A minibinder against the sheet of a bacterial S-adenosylmethionine decarboxylase

A tryptophan, the only one in the target's sequence, sat on a strand at the site studied here, among histidines, aliphatic side chains and scattered charges. The target was a bacterial S-adenosylmethionine decarboxylase proenzyme, and its partner was a 93-residue minibinder. Every structure and every verdict on binding below came from computation, with nothing measured.

Target sequence: MASSRPSEAASTAAPSTCRGHHLICELYGASRLDDEDHVADALRRAARACGATVLESRLHPFDENGGVTGVVLLAESHVTIHTWPEHGYAAVDLFMCGDCDPADGISTLKEVFSPETVQRATFERGRPAPSD

Starting binder: GLSDDDDEDLRLRRMKIEADGEVLVLEFTTLDELFELLEEARREGLSKEFYSVALRFAMLVPFYAASSRFKDPEEILRFAKAMGFLYAFLAFQ

Backbone model:
């Protein structure tokens, strides 16, 4: 009858299953950074390469040199970009949860923006303490 | 930032930085620890160029940690616009 507490089963499954992965990717010597439609398409393609489902995108002119600020909303996550075409520089944040791996988006970003160099960092959060 | 002494103190965070063929992995629980580990790596021989890159990425951690709580596209866009200033400052100095 009272074999086990439902809260024990729920606590083993619920709050610690979503791991957040930020990949911050800085592109140097990149091109086609001033075309809003290209940038939007590039972010959606990168998100899909990571296995994410795209819900919505919003892009906004960033400055008078053609720079773009963009956001792609994903299920439970997002991708953002800022571009400075005059410097050939872009900063991309690929934030993913669940089974998506933001590193899978890197080759897409290289393909669509043709950077000369890429610098990147991943930041993992929400890892369970020591019993991993 | 993230220095509450409840759930936050038990969360292990990991940052991996990759640039120019160099890799640095840092595991930390507080921002103070992150920057202490980075400074230790510098004293132990990390190149000046790579340290500068790693420092830039480390300075972004609190802002990205905050962004993960946003689910509303308008909140995310406002956050992204604010981050544009920071990126420009760090990249073009």
């Amino acid at each position: 009858m009272a074999s086990s507490r439902p809260s024990e089963a729920a606590s083993t499954a619920a709050p610690s299953t979503c791991r957040g992965h930020h990949l911050i990717c800085e592109l140097y010597g990149a091109s086609r950074l001033d075309d809003e439609d290209h940038v939007a398409d590039a972010l959606r393609r990168a998100a899909r390469a990571c296995g994410a489902t795209v819900l919505e995108s919003r892009l906004h002119p960033f400055d008078e040199n053609g720079g773009v600020t963009g956001v792609v909303l994903l299920a439970e996550s997002h991708v953002t970009i800022h571009t400075w075409p005059e410097h050939g520089y872009a900063a991309v944040d690929l934030f993913m949860c669940g089974d998506c791996d933001p590193a899978d988006g890197i080759s897409t970003l290289k393909e669509v923006f043709s950077p000369e160099t890429v610098q990147r960092a991943t930041f993992e959060r929400g890892r369970p303490a020591p019993s991993d | 930032g993230l220095s509450d002494d409840d759930d936050e103190d038990l969360r292990l965070r990991r940052m991996k930085i990759e640039a120019d063929g160099e890799v640095l992995v840092l595991e930390f629980t507080t921002l103070d620890e992150l920057f202490e580990l980075l400074e230790e790596a510098r004293r132990e021989g990390l190149s000046k160029e790579f340290y500068s890159v790693a420092l830039r990425f480390a300075m972004l951690v609190p802002f990205y940690a905050a962004s993960s709580r946003f689910k509303d596209p308008e909140e995310i866009l406002r956050f992204a616009k604010a981050m544009g200033f920071l990126y420009a400052f760090l990249a073009f100095q």

In the starting model, the binder's first strand paired with the target strand from R120 to E124, while its third and fourth helices lay across the sheet, the fourth reaching the target's tryptophan, W84. Each round mutated the current lead, initially this design, and was judged against it.

Round one combined E18G and R56H. The binder's E18 had made a backbone hydrogen bond and a salt bridge with target R120, while its R56, on the third helix, had formed a salt bridge with target E26 and hydrogen bonds with Y28 and Q119. Predicted affinity fell sharply, and the variant was dropped. It could not be placed reliably on the target. Glycine tends to loosen a strand, and histidine lacks arginine's reach and dependable charge, so either mutation could have been responsible.

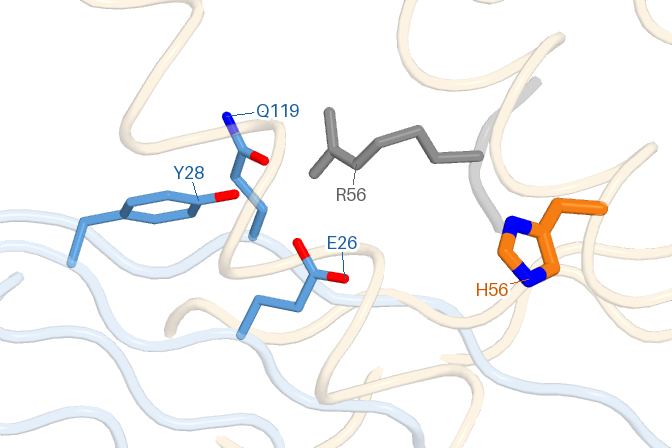
R56H near target E26, Y28 and Q119, with the variant overlaid on the earlier pose and the old side chain gray, the new one orange and target residues blue. Dashes in these pictures mark polar contacts in a single prediction; a bond that most other predictions lack is treated as absent in the text.

Round two paired V53L with F57A on the third helix. V53 had rested against target Q119, and F57 against I24, E26, Q119, R120 and A121. Modeling suggested that the binder lost a great deal of affinity, and the lead stood. The leucine reached target E26 as well as Q119, but the alanine only grazed I24 and A121, and binder R56 lost its hydrogen bond to Q119. Removing the ring probably left a hollow that the leucine could not make up for.

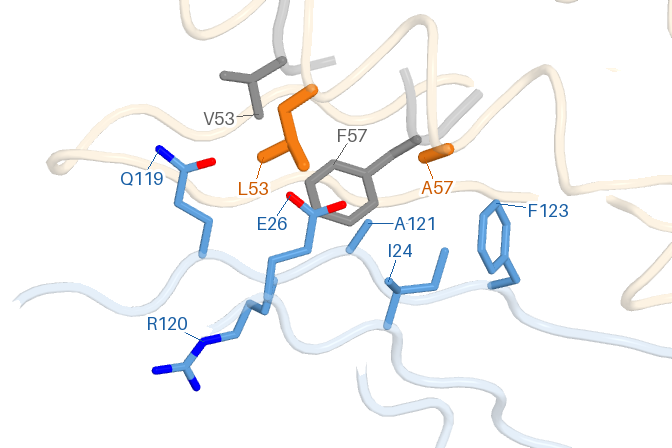
F57A and V53L with target I24, E26, Q119, R120, A121 and F123.

Round three introduced M15R in the pairing strand, where the methionine had brushed target A121, T122 and F123. The complex was predicted to be far weaker, and the mutation was discarded. No dependable pose emerged, so contacts could not explain the loss. Possibly a charge was poorly tolerated in this largely nonpolar spot, or it disturbed the binder's own packing.

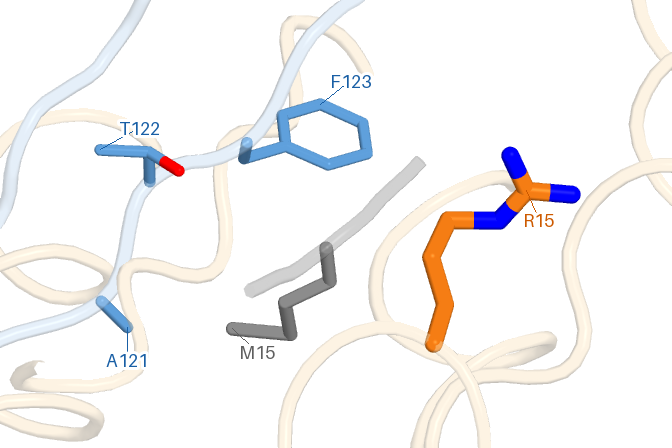
M15R, overlaid on the earlier pose, beside target A121, T122 and F123.

Round four made A19I and Y64R. A19, on the strand, had touched target Q119. Y64, on the third helix, had lain against target H22, I24 and D93, with a backbone hydrogen bond to H22. The variant was flagged as probably looser than the current lead and set aside. The isoleucine still met Q119, and the arginine formed a salt bridge with D93, but the pose shifted and the fourth helix lost contacts with target H60 and H82. The new ion pair apparently did not repay that rearrangement, which either mutation may have caused.

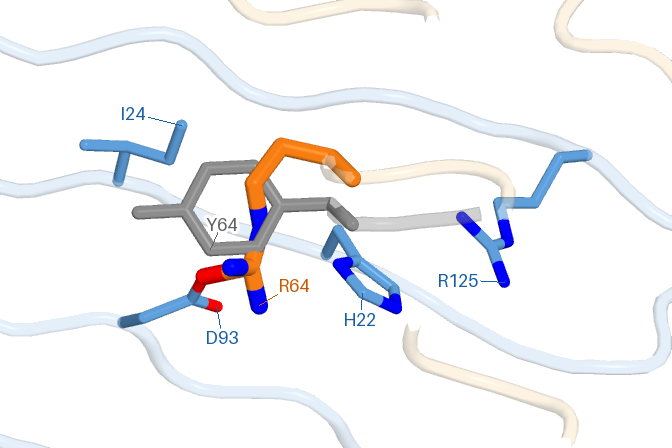
Y64R among target H22, I24, D93 and R125.

Round five tested A88R on the fourth helix, where the alanine had sat against target W84. The predicted association improved, and the variant became the current lead. The arginine formed a salt bridge with target D63, although binder A65 lost a backbone hydrogen bond to R125. A long, positive side chain plausibly helped by reaching an acid that alanine could not.

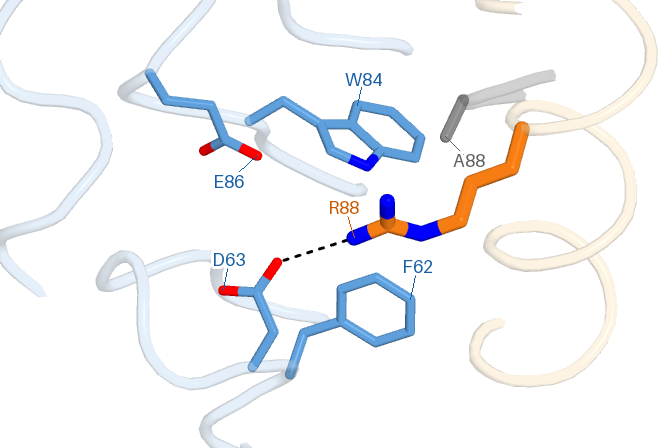
A88R with target F62, D63, W84 and E86.

Round six brought F57W and K81R. F57 had covered the patch around target I24 and A121, and K81, on the fourth helix, had leaned on target H60. The binder was a much weaker predicted hit than the current lead and was not kept. The tryptophan retained I24 and A121 but lost E26, Q119 and R120, and binder R56 again let go of Q119. The new arginine scarcely met target H60 and T69. The larger ring may have fitted badly, though its effect was not separated from that of K81R.

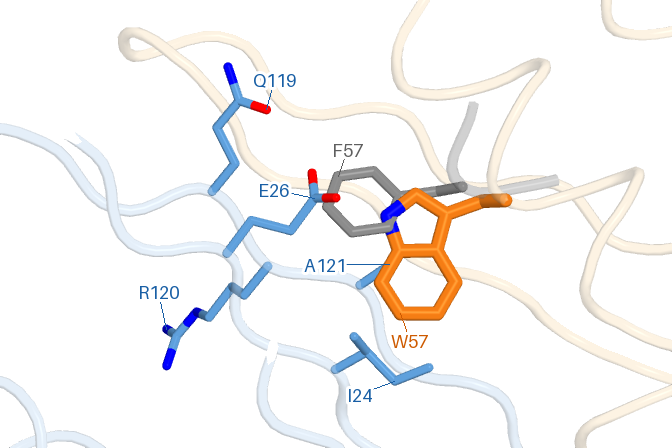
F57W with target I24, E26, Q119, R120 and A121.

Round seven made S67V on the third helix, where the serine had hydrogen-bonded to target H78. Predicted affinity stayed about the same, and the lead kept its serine. Valine, which has no hydroxyl, made only glancing contact with H78. The hydrogen bond was probably worth little, as often happens when water can serve the same partners.

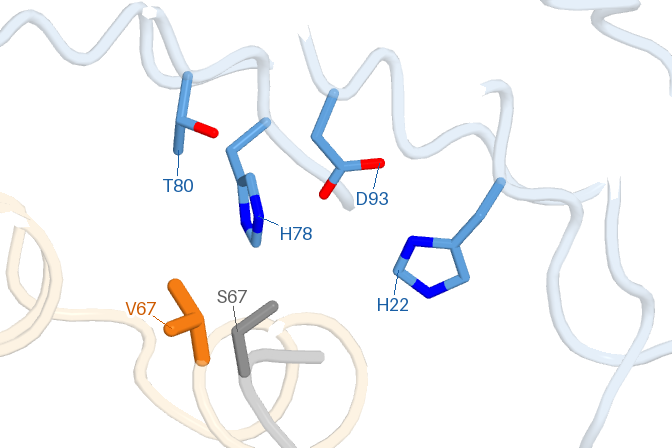
S67V near target H22, H78, T80 and D93.

Round eight joined R13Q to F57D. R13, on the strand, had skimmed target E124 and G126, while F57 had spanned I24, E26 and Q119 through A121. Modeling suggested a large loss of affinity, and neither mutation was retained. The glutamine settled against target F123. The aspartate kept A121 but put its negative charge near target E26, and the bond from binder R56 to Q119 vanished once more. Alanine, tryptophan and aspartate had now disturbed the same neighborhood, suggesting a need for phenylalanine's size and shape, although each came with a second mutation.

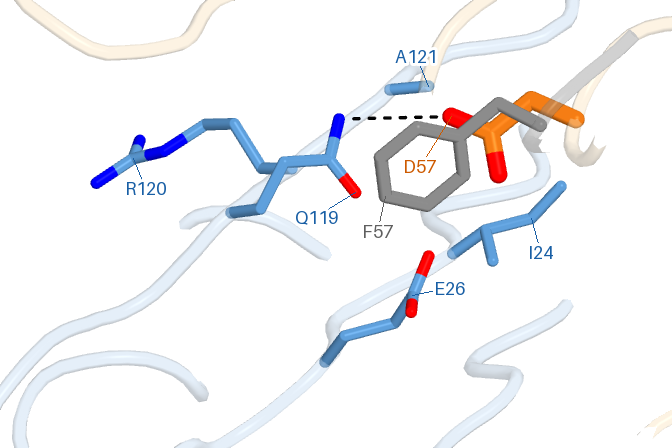
F57D with target I24, E26, Q119, R120 and A121.

Round nine introduced L77F on the fourth helix, where the leucine had contacted target H60 and V71. The modeled complex was no different in strength, and leucine stayed. The ring kept both neighbors and added target R58, suggesting that there was room for a larger hydrophobic group but little reward for it.

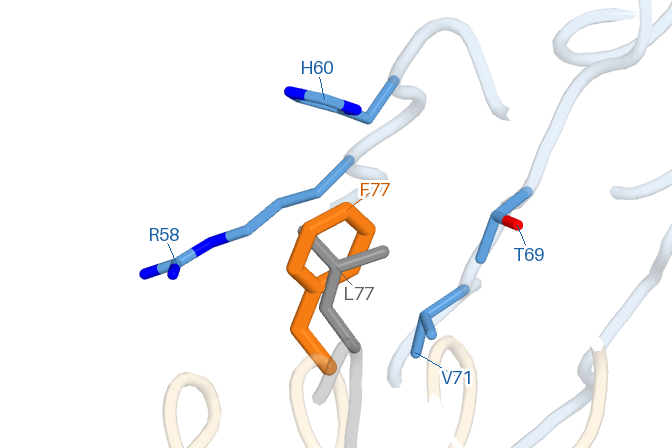
L77F with target R58, H60, T69 and V71.

Round ten made V61M on the third helix, where the valine had pressed against target F123. The variant was flagged as probably indistinguishable from the current lead and was not adopted. Methionine also met F123, while binder R13 and F28 gained contact with that ring and L12 and M15 lost it. The packing seemed to be redistributed without net benefit.

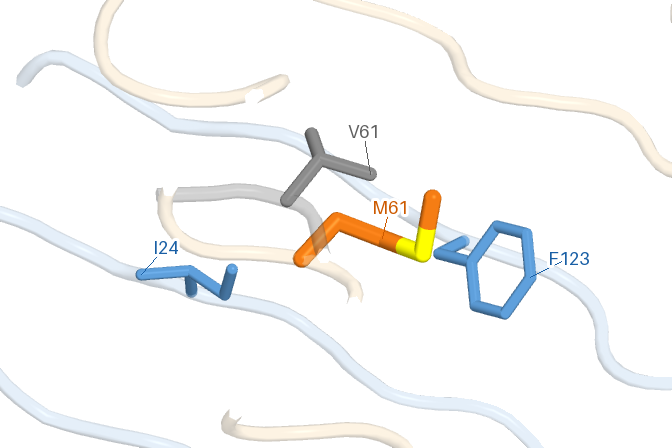
V61M beside target I24 and F123.

Round eleven combined L77K and F92M on the fourth helix. L77 had lain on target H60 and V71, and F92 on target W84, H87 and Y89. The predicted association deteriorated, leaving the lead unchanged. The lysine came close to the like charge of target R58, binder E74 lost its salt bridge to that arginine, and the methionine found no stable partner. Both charge repulsion and lost aromatic packing were plausible causes.

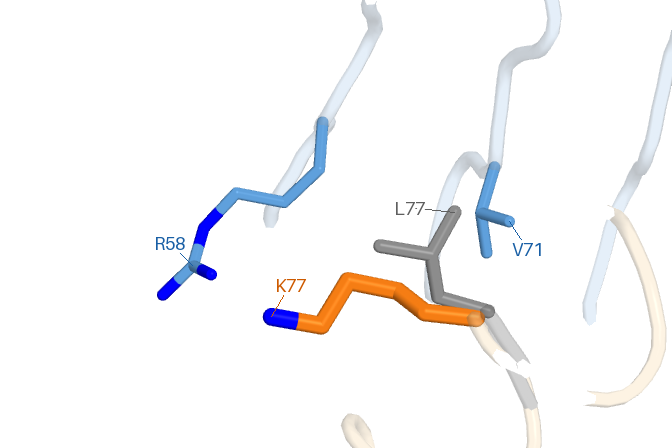
L77K near target R58 and V71, with the earlier binder overlaid on the new pose.

Round twelve made K16R and G84H. K16 had paired through its backbone with target T122, and G84, on the fourth helix, had lightly touched target F62, H82 and W84. The binder was a stronger predicted hit and became the current lead, carrying both mutations along with A88R. The arginine kept the same backbone bond. The histidine nestled against target F62 and W84, and binder F85 also gained contact with F62. Filling the space above glycine with a ring was the likelier explanation, though neither mutation was tried alone.

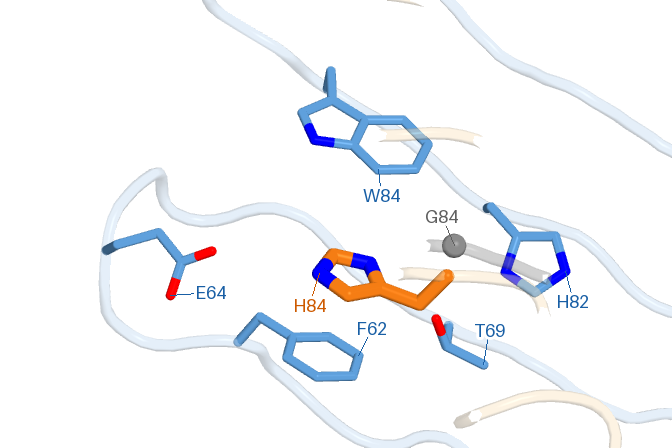
G84H among target F62, E64, T69, H82 and W84.

Round thirteen tested R11E in a binder loop, where the arginine had been close to the like-charged target R127. Predicted affinity was essentially unchanged, and the mutation was not carried forward. The glutamate made a backbone hydrogen bond with target G126. Charge probably mattered little between these loops, where water could screen it.

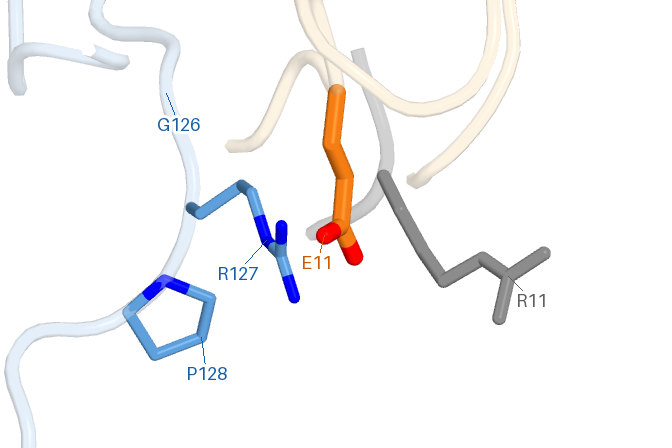
R11E beside target G126, R127 and P128.

Round fourteen paired L60E with K81L. L60, on the third helix, had rested on target I24, and K81 on target H60. Modeling suggested that the binder lost affinity, so the lead stood. The glutamate still touched I24 but approached the acidic target E26, while the leucine moved onto target F62 and T69. Repulsion from E26 would echo round eight, although K81L may have shared the blame.

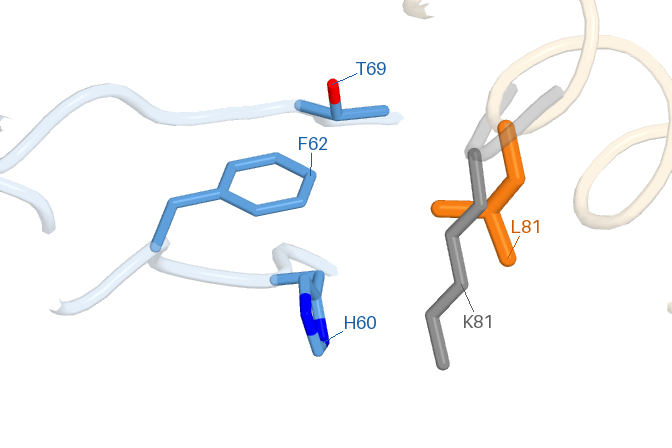
K81L with target H60, F62 and T69.

Round fifteen introduced F92M alone. In the current lead, this phenylalanine only brushed target H87. The complex was predicted to be weaker, and phenylalanine was retained. Methionine again made no lasting contact, and binder Y64 and A65, on the third helix, lost touch with target F123. The slight local contact hardly explained the loss, but the ring may have helped to seat the binder as a whole.

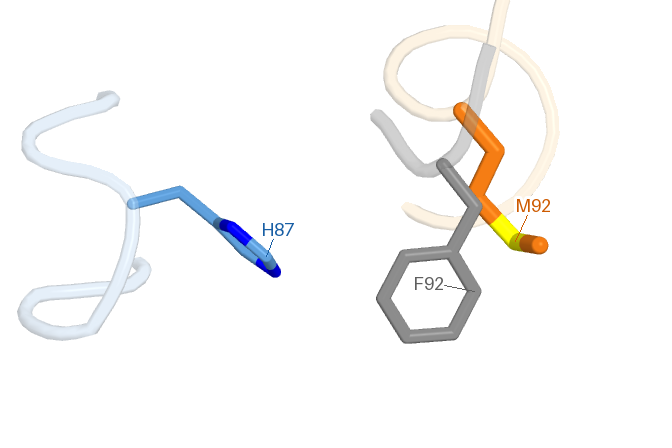
F92M near target H87.

Round sixteen made D6L and P73I. D6, on the first helix, had had no consistent contact with the target, and P73, on the fourth, had touched target L73. The variant was flagged as probably tighter than the current lead and replaced it. The leucine remained off the interface, whereas the isoleucine spread across target E56, S57, R58, V71 and L73. That broader packing was the likely source of the gain, though an indirect effect of D6L could not be excluded.

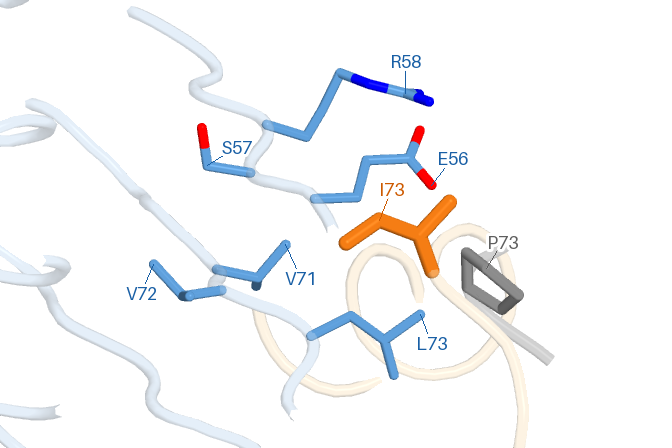
P73I with target E56, S57, R58, V71, V72 and L73.

This design, carrying D6L, K16R, P73I, G84H and A88R, was the best overall. It had a confidently modeled interface and was predicted to bind far better than the starting design.

Final binder: GLSDDLDEDLRLRRMRIEADGEVLVLEFTTLDELFELLEEARREGLSKEFYSVALRFAMLVPFYAASSRFKDIEEILRFAKAMHFLYRFLAFQ

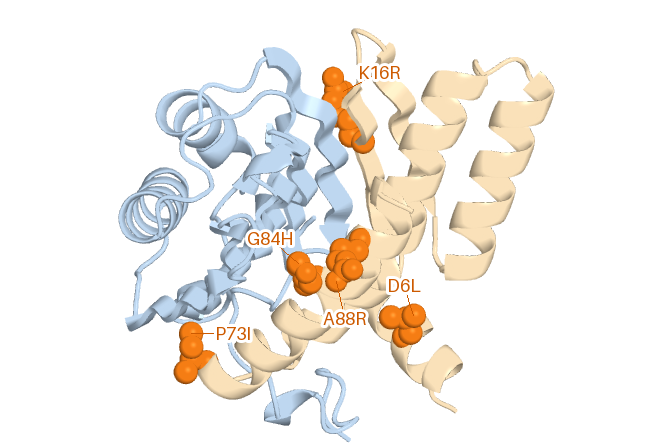
The whole final complex, with the target pale blue, the binder pale orange and side chains that differ from the start as orange spheres.

The predictions favored a binder that kept its strand paired, through positions 14, 16 and 18, with target E124, T122 and R120, and kept methionine over arginine at 15. On the third helix they favored F57 over target I24 and A121, with R56 bridging to E26 and L60 and Y64 covering I24. Those preferences, like that for E18, came from paired mutations and were correspondingly less certain.

On the fourth helix, the predictions favored a branched hydrophobic residue at 73 against target V71 and L73, histidine at 84 against target F62 and W84, arginine at 88 and phenylalanine at 92. Binder R88 lay on W84 in the final model, so its earlier salt bridge may not have been its whole contribution. Binder positions 11, 61, 67 and 77 each tolerated a substitution without predicted gain. The changes to avoid appeared to be acids near target E26, a lysine beside target R58, and replacement of the binder's aromatic rings at 57, 64 and 92.